Student: The target is a bacterial four-helix bundle protein, or possibly one domain of it. Its sequence is: MKLEEFKVYQLSMEIAEKIWAIVDGWNYFAKDTVGKQLVRAVDSVAANLSEGYGRYHFRESINFSCDSRGSLFETKTWLTKARNRKLLKTSDYLLFSQQIYDIGVRLNNYIKSIGKINNHKYNGAANDN

The starting design is a 93-residue minibinder: MSSEDKPILDILKKYLPDVSESKLKKIISASAKAIKAKKKAKKSSSKSDSEKFKAELDKLEDLVWDELGNIKNVSTSSIGDALDSIIIFAMSN

Modelled complex:
């Protein structure tokens, strides 16, 4: 399966572009403070996911996928700050929050599936003792 | 006040118990407009009606801050919680 066909990656790329478009319209102070942090966090979701997807070792793939999940939580925090500072309308905040939740569920399932494949293969070898 | 306004009033009283119903009347009216726009967008499934719904939500948010943002005994977090709940309710219609 190509990375571009991976649903979590697609959704992560889509939300990042939507957030970029909003931040791009902010004044300089907001861009240089909240905008910088928000864009970095949301871009890291897909970037970490793609880096983990390209690894041969399951442990590295899990680690980068967990880093992607951490970036997803950080994105939620910066969206919340943007909303509280009136940089982001509540309707957009709530839609992004739902998208983040959906990505998080899919990402947790992906991490769990990698862990099961790795544990089964590893446990099979160990249990063959 | 119509029976469709009561859920919005209940939300407003939950988060903003110290604000009179008379001060909240504009907010209830704007909420009703947003809910009507949501029902139209749901029925038509058109992008144009969905964008109109978002515009009504954005107008509602601006109105809420205009009406409540300077009241001494009303916290910004309480206003935010009320807005979240009203908009979630409107989106669920």

Which site does it face?

Tutor: Its third and fourth helices face a stretch of target helix and loop running from Arg83 to Leu95. All the structures and binding outcomes we discuss are computed, not measured.

Student: The first round combines p.Ile87Val and p.Met91His in the binder's fourth helix. Ile87 rests against target Thr90 and Leu94, and Met91 against Ser91, Leu94 and Leu95. What happens?

Tutor: The pair is predicted to improve binding and gives us our working design. Val87 keeps both partners, while His91 only grazes Ser91. Binder Thr76, Leu83 and Asp84 gain contacts with target Asn84, Thr90 and Leu94 respectively, and binder Leu57 leaves Ser91. The helix may settle more snugly, but neither substitution can be credited alone.

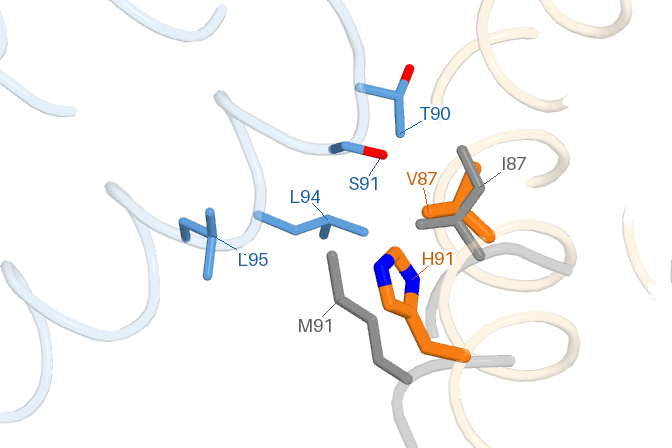
Substitutions p.Ile87Val and p.Met91His, with old side chains gray, new ones orange, and target Thr90, Ser91, Leu94 and Leu95 blue. Only one of the repeated predictions is pictured each time, with dashes for its possible hydrogen bonds; a bond that most other predictions lack is treated as absent in the text.

Student: In that same helix, Gly80 hydrogen-bonds through its backbone to target Arg83. What does p.Gly80Ile do?

Tutor: Predicted binding is about the same, so glycine stays. Isoleucine lies against target Arg83 and Asn84, and binder Leu57 and Asp58 engage Ser91, but the contacts just gained by Thr76, Leu83 and Asp84 disappear. Gains and losses may cancel.

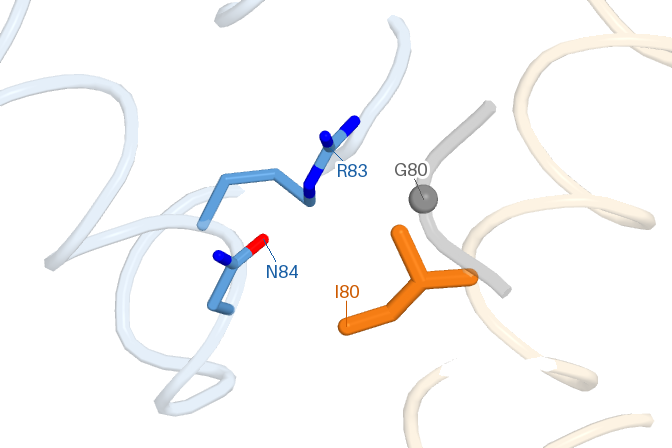
Substitution p.Gly80Ile beside target Arg83 and Asn84.

Student: Thr76, also in the fourth helix, touches target Asn84. How about p.Thr76Gly?

Tutor: It is computed to be strongly unfavorable and is dropped. The binder cannot be placed reliably on the target. Losing the contact or loosening the helix may matter, at least in this sequence context.

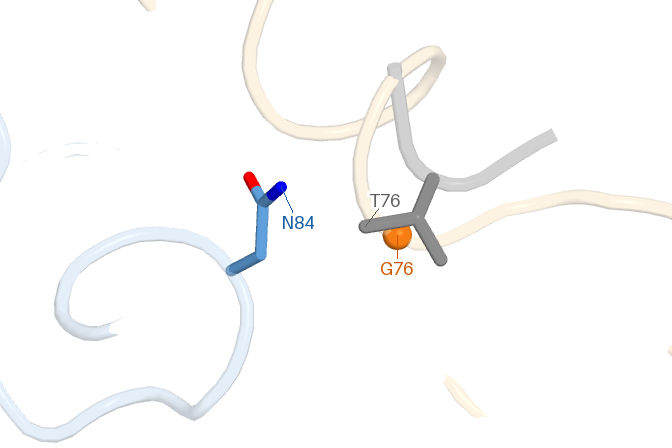
Substitution p.Thr76Gly beside target Asn84.

Student: Further along, binder Asp84 forms a salt bridge with target Arg83 and touches Leu94. What about p.Asp84Glu?

Tutor: This variant is expected to be a weaker binder, so aspartate stays. Glutamate keeps both interactions and reaches target Tyr93, while binder Asp81 also pairs with Arg83. The contacts don't explain the decline, though the longer side chain may fit awkwardly.

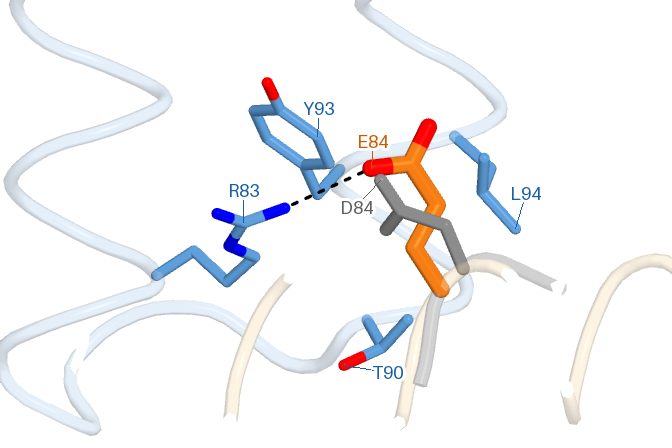
Substitution p.Asp84Glu with target Arg83, Thr90, Tyr93 and Leu94.

Student: One helical turn on, binder Ile88 leans on target Leu94. How does p.Ile88Trp fare?

Tutor: It is predicted to impair binding severely and is set aside. No dependable arrangement of the complex emerges. Tryptophan is hydrophobic too, but its rings may be too bulky here.

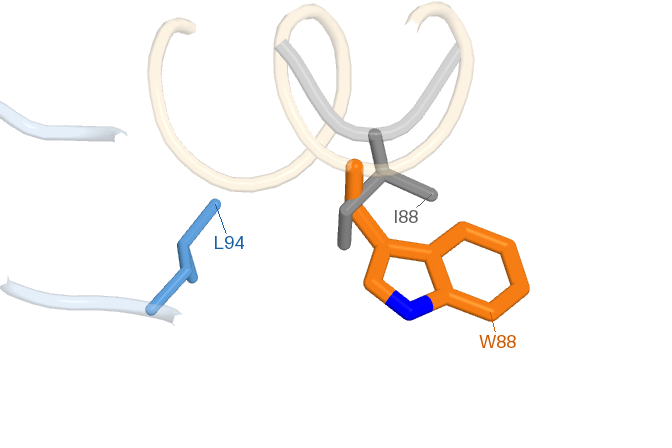
Substitution p.Ile88Trp beside target Leu94.

Student: Back at binder Gly80, with its backbone bond to target Arg83, what comes of p.Gly80Arg?

Tutor: Computed binding hardly changes, and the working design stands. The arginine touches target Arg83 and Asn84 and hydrogen-bonds to the latter. That gain may be offset by repulsion from Arg83 and by lost contacts at binder Thr76, Asp84 and Ile88.

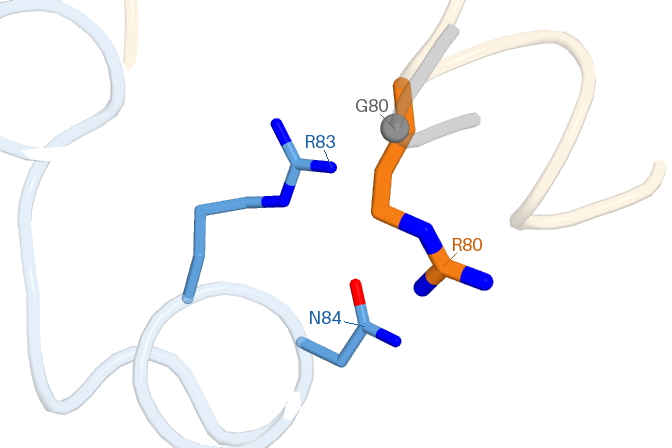
Substitution p.Gly80Arg beside target Arg83 and Asn84.

Student: In the binder's third helix, Asp62 makes a salt bridge with Lys89 in the target's loop. What does p.Asp62Glu do?

Tutor: A much weaker binder is expected, so Asp62 remains. The model offers no trustworthy complex to inspect. Since the charge is unchanged, side-chain length and geometry probably matter.

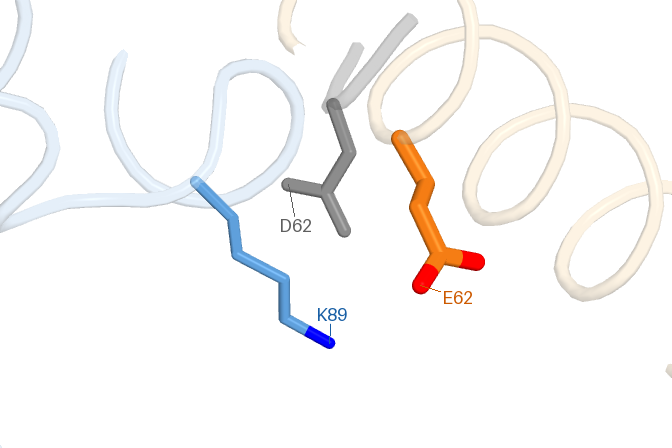
Substitution p.Asp62Glu beside target Lys89.

Student: And p.Ile88Pro, replacing the binder isoleucine that meets target Leu94?

Tutor: That is computed to be highly unfavorable and is not kept. The binder's placement becomes uncertain. Proline lacks the backbone hydrogen needed for helical bonding, so it may distort the fourth helix.

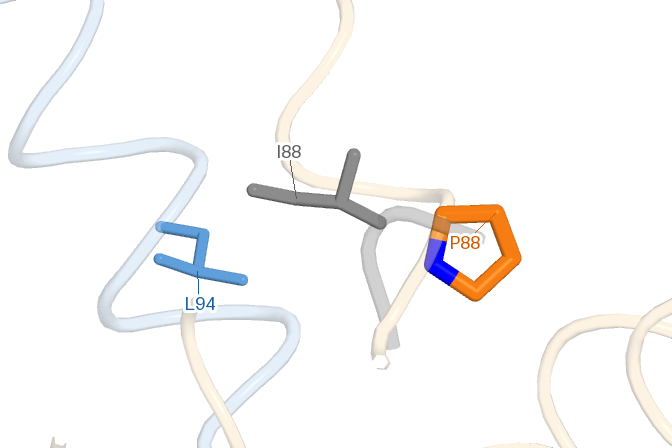
Substitution p.Ile88Pro beside target Leu94.

Student: The next round pairs p.Glu61Asp with p.Thr76Gly. Binder Glu61, in the third helix, lies against target Lys89 and Thr90, hydrogen-bonding to Thr90's backbone and side chain. Thr76 touches target Asn84. What is the result?

Tutor: Together they are predicted to improve binding, and both enter the working design. Asp61 keeps the hydrogen bonds without the packing, and Gly76 scarcely reaches Asn84. Binder Lys54 and Leu57 gain contact with Ser91, and Leu57 with Thr90. Meanwhile binder Asp84 and Ile88 leave Leu94, and Val87 leaves Thr90.

Because p.Thr76Gly alone fares so poorly, Asp61 appears to make the difference when glycine is present, perhaps by holding Thr90 at shorter reach. Whether the glycine itself helps is unknown.

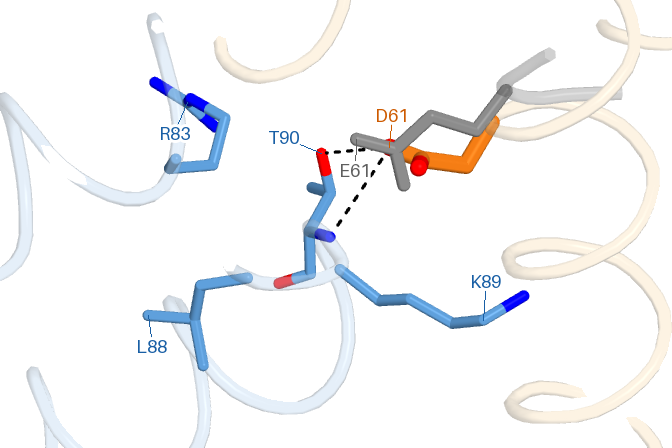
Substitution p.Glu61Asp with target Arg83, Leu88, Lys89 and Thr90.

Student: Binder Gly80 still has its backbone bond to target Arg83. What about p.Gly80Glu?

Tutor: It is predicted to impair binding greatly, so glycine stays. No reliable complex is found, although an acid near arginine looks attractive. Size alone is a poor explanation, given that isoleucine and arginine are tolerated in the earlier working design. Repulsion from binder Asp81 and Asp84 is one possibility.

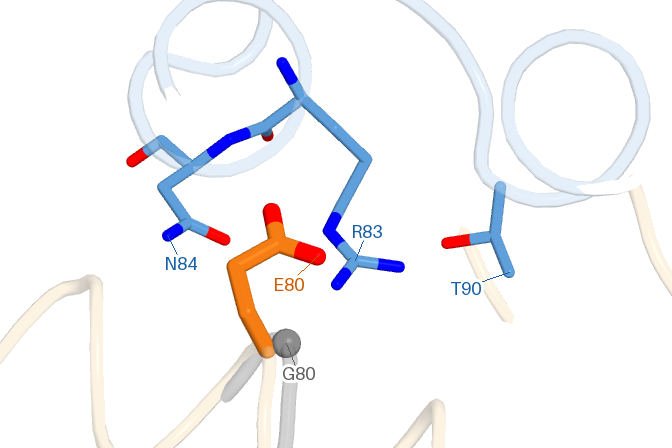
Substitution p.Gly80Glu, overlaid on the earlier design's pose, with target Arg83, Asn84 and Thr90.

Student: Trp65, in the binder's third helix, sits against target Asn84 and Lys86. How does p.Trp65Phe do?

Tutor: The substitution is computed to be unfavorable, and tryptophan is retained. Phenylalanine keeps both partners and adds Arg83, while binder Asp66 gains a salt bridge with Lys86. Those gains don't account for the outcome; perhaps tryptophan's broader ring covers this surface better.

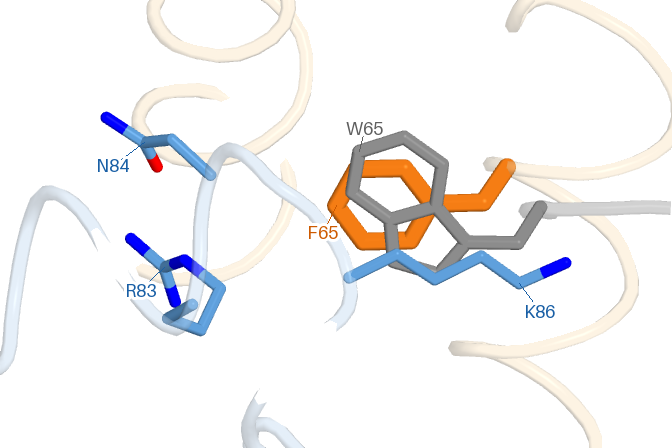
Substitution p.Trp65Phe with target Arg83, Asn84 and Lys86.

Student: Its neighbor Asp66 only brushes target Lys86. What follows from p.Asp66Ser?

Tutor: Predicted binding is essentially unchanged, and the substitution is not adopted. Serine makes no lasting contact with the target, which suggests that the aspartate contributes little there.

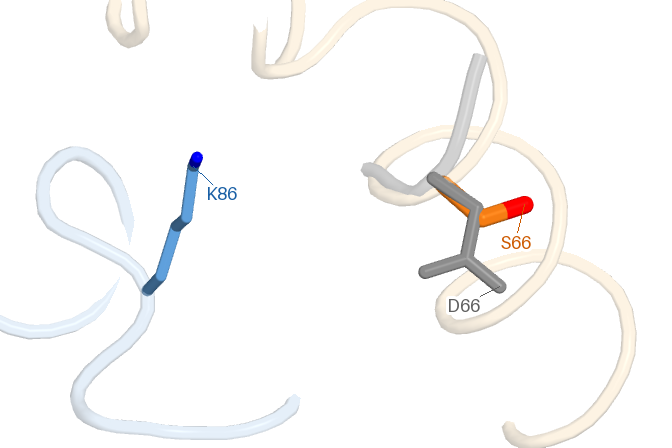
Substitution p.Asp66Ser beside target Lys86.

Student: What about p.Asp66Gly with p.Leu83Thr? Binder Asp66 has that faint contact with target Lys86, and Leu83, in the fourth helix, now just skims target Thr90.

Tutor: This is expected to be a far weaker binder, so neither is kept. Gly66 has no stable partner, while Thr83 meets Thr90. Binder Asp61, Asp81 and Asp84 gain interactions with target Thr90, Arg83 and Tyr93 respectively, but Asp62 loses its salt bridge to Lys89. That loss, or poorer helix formation by glycine and threonine, could be responsible; the two substitutions cannot be separated.

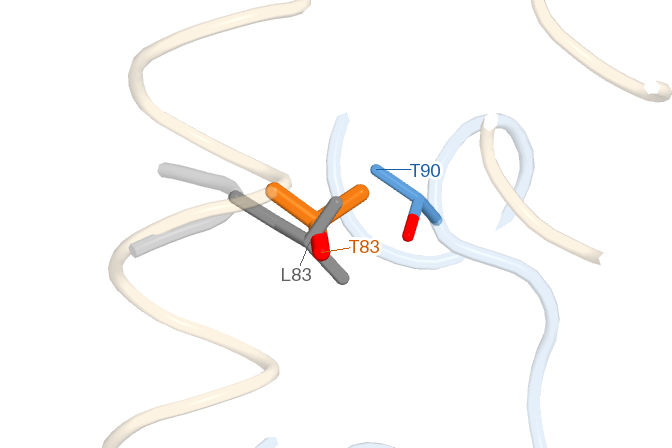
Substitution p.Leu83Thr beside target Thr90.

Student: Binder Val87 contacts target Leu94. What does p.Val87Lys bring?

Tutor: It is computed to be very unfavorable, and valine stays. The prediction settles on no convincing placement. A long, charged side chain probably suits the nonpolar surface of Leu94 poorly.

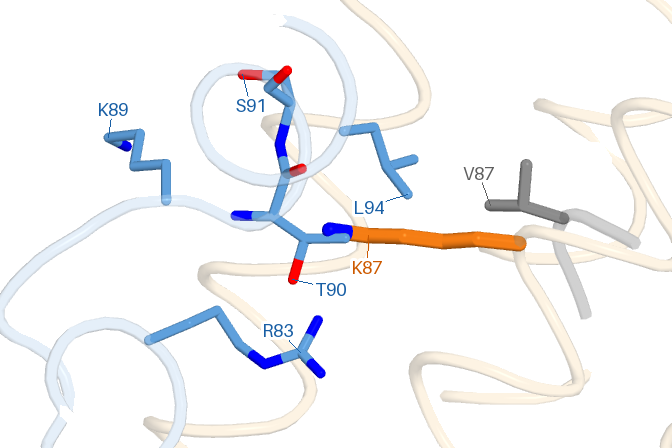
Substitution p.Val87Lys, overlaid on the earlier design's pose, with target Thr90, Ser91 and Leu94.

Student: Binder Asp84 currently has just its salt bridge to target Arg83. How about p.Asp84Thr?

Tutor: A stronger binder is expected, and Thr84 joins the working design. It hydrogen-bonds to Arg83 and touches Leu94, while binder Asp81 takes over the salt bridge. Binder Asp61 and Val87 gain contact with Lys89 and Thr90 respectively, and Leu57 leaves Thr90 and Ser91. Threonine's hydroxyl and methyl groups plausibly suit a spot between charged and nonpolar neighbors.

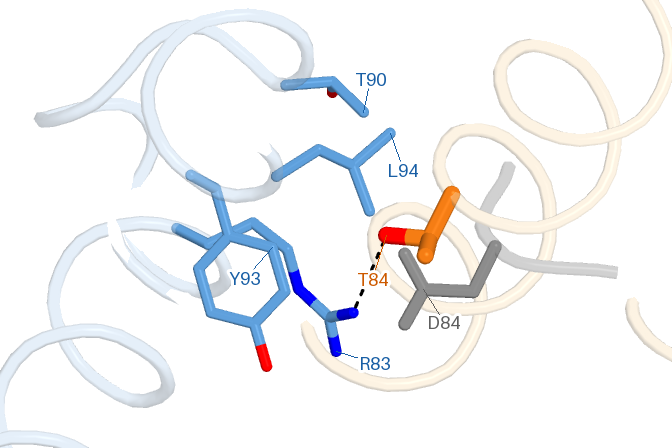
Substitution p.Asp84Thr with target Arg83, Thr90, Tyr93 and Leu94.

Student: And p.Asp62Tyr with p.Thr84Tyr? Binder Asp62 pairs with target Lys89, and Thr84 spans target Arg83 and Leu94.

Tutor: The pair is predicted to impair binding sharply and is discarded. The complex is too uncertain to read contacts from. Losing the acid or crowding the interface with large rings could explain it, but neither tyrosine can be singled out.

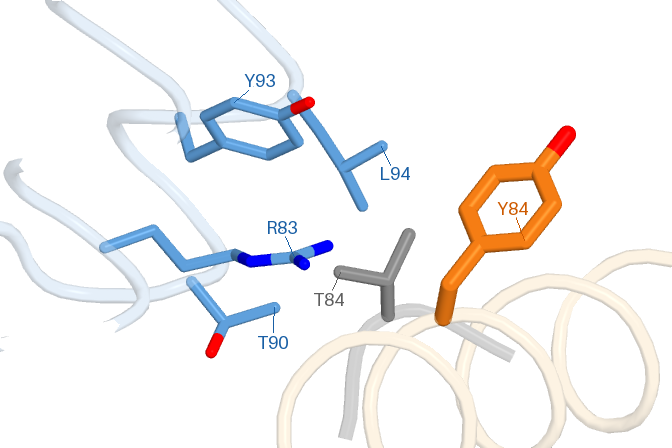
Substitution p.Thr84Tyr, overlaid on the earlier design's pose, with target Arg83, Thr90, Tyr93 and Leu94.

Student: Which design comes out best overall?

Tutor: The one carrying p.Glu61Asp, p.Thr76Gly, p.Asp84Thr, p.Ile87Val and p.Met91His. It is expected to be a far stronger binder than the start, and its interface is modelled with confidence. Its sequence is: MSSEDKPILDILKKYLPDVSESKLKKIISASAKAIKAKKKAKKSSSKSDSEKFKAELDKLDDLVWDELGNIKNVSGSSIGDALTSIVIFAHSN

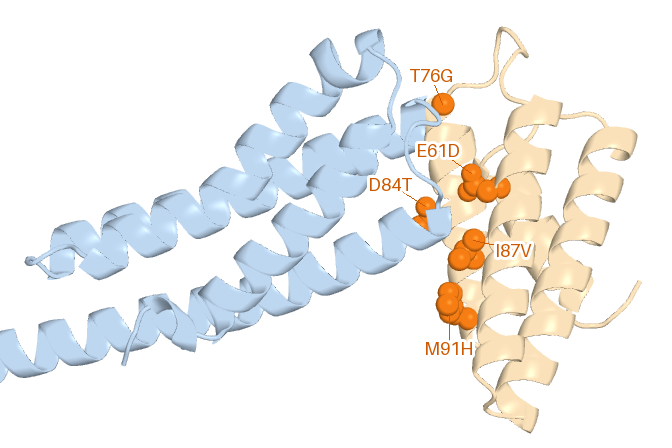
The final complex, with the target pale blue, the binder pale orange, and side chains that differ from the start as orange spheres.

Student: So what does this target want from a binder?

Tutor: On the binder's third helix, the predictions favor short acids: Asp58 hydrogen-bonding to target Ser91, Asp61 to Thr90, and Asp62 pairing with Lys89. They also favor the broad ring of Trp65 against target Asn84 and Lys86.

On the fourth helix, they favor meeting target Arg83 with the backbone of Gly80, the charge of Asp81 and the small, polar Thr84, which also reaches Leu94. Aliphatic Leu83, Val87 and Ile88 cover the target's Thr90 and Leu94 patch.

They argue against glutamate at binder positions 62, 80 and 84, phenylalanine at 65, lysine at 87, tryptophan or proline at 88, and Gly76 without Asp61. The paired tyrosines and the combination of Gly66 with Thr83 are also disfavored. Extra contacts alone are a poor guide here, as predicted binding seems to depend more on side chains of suitable length and chemistry.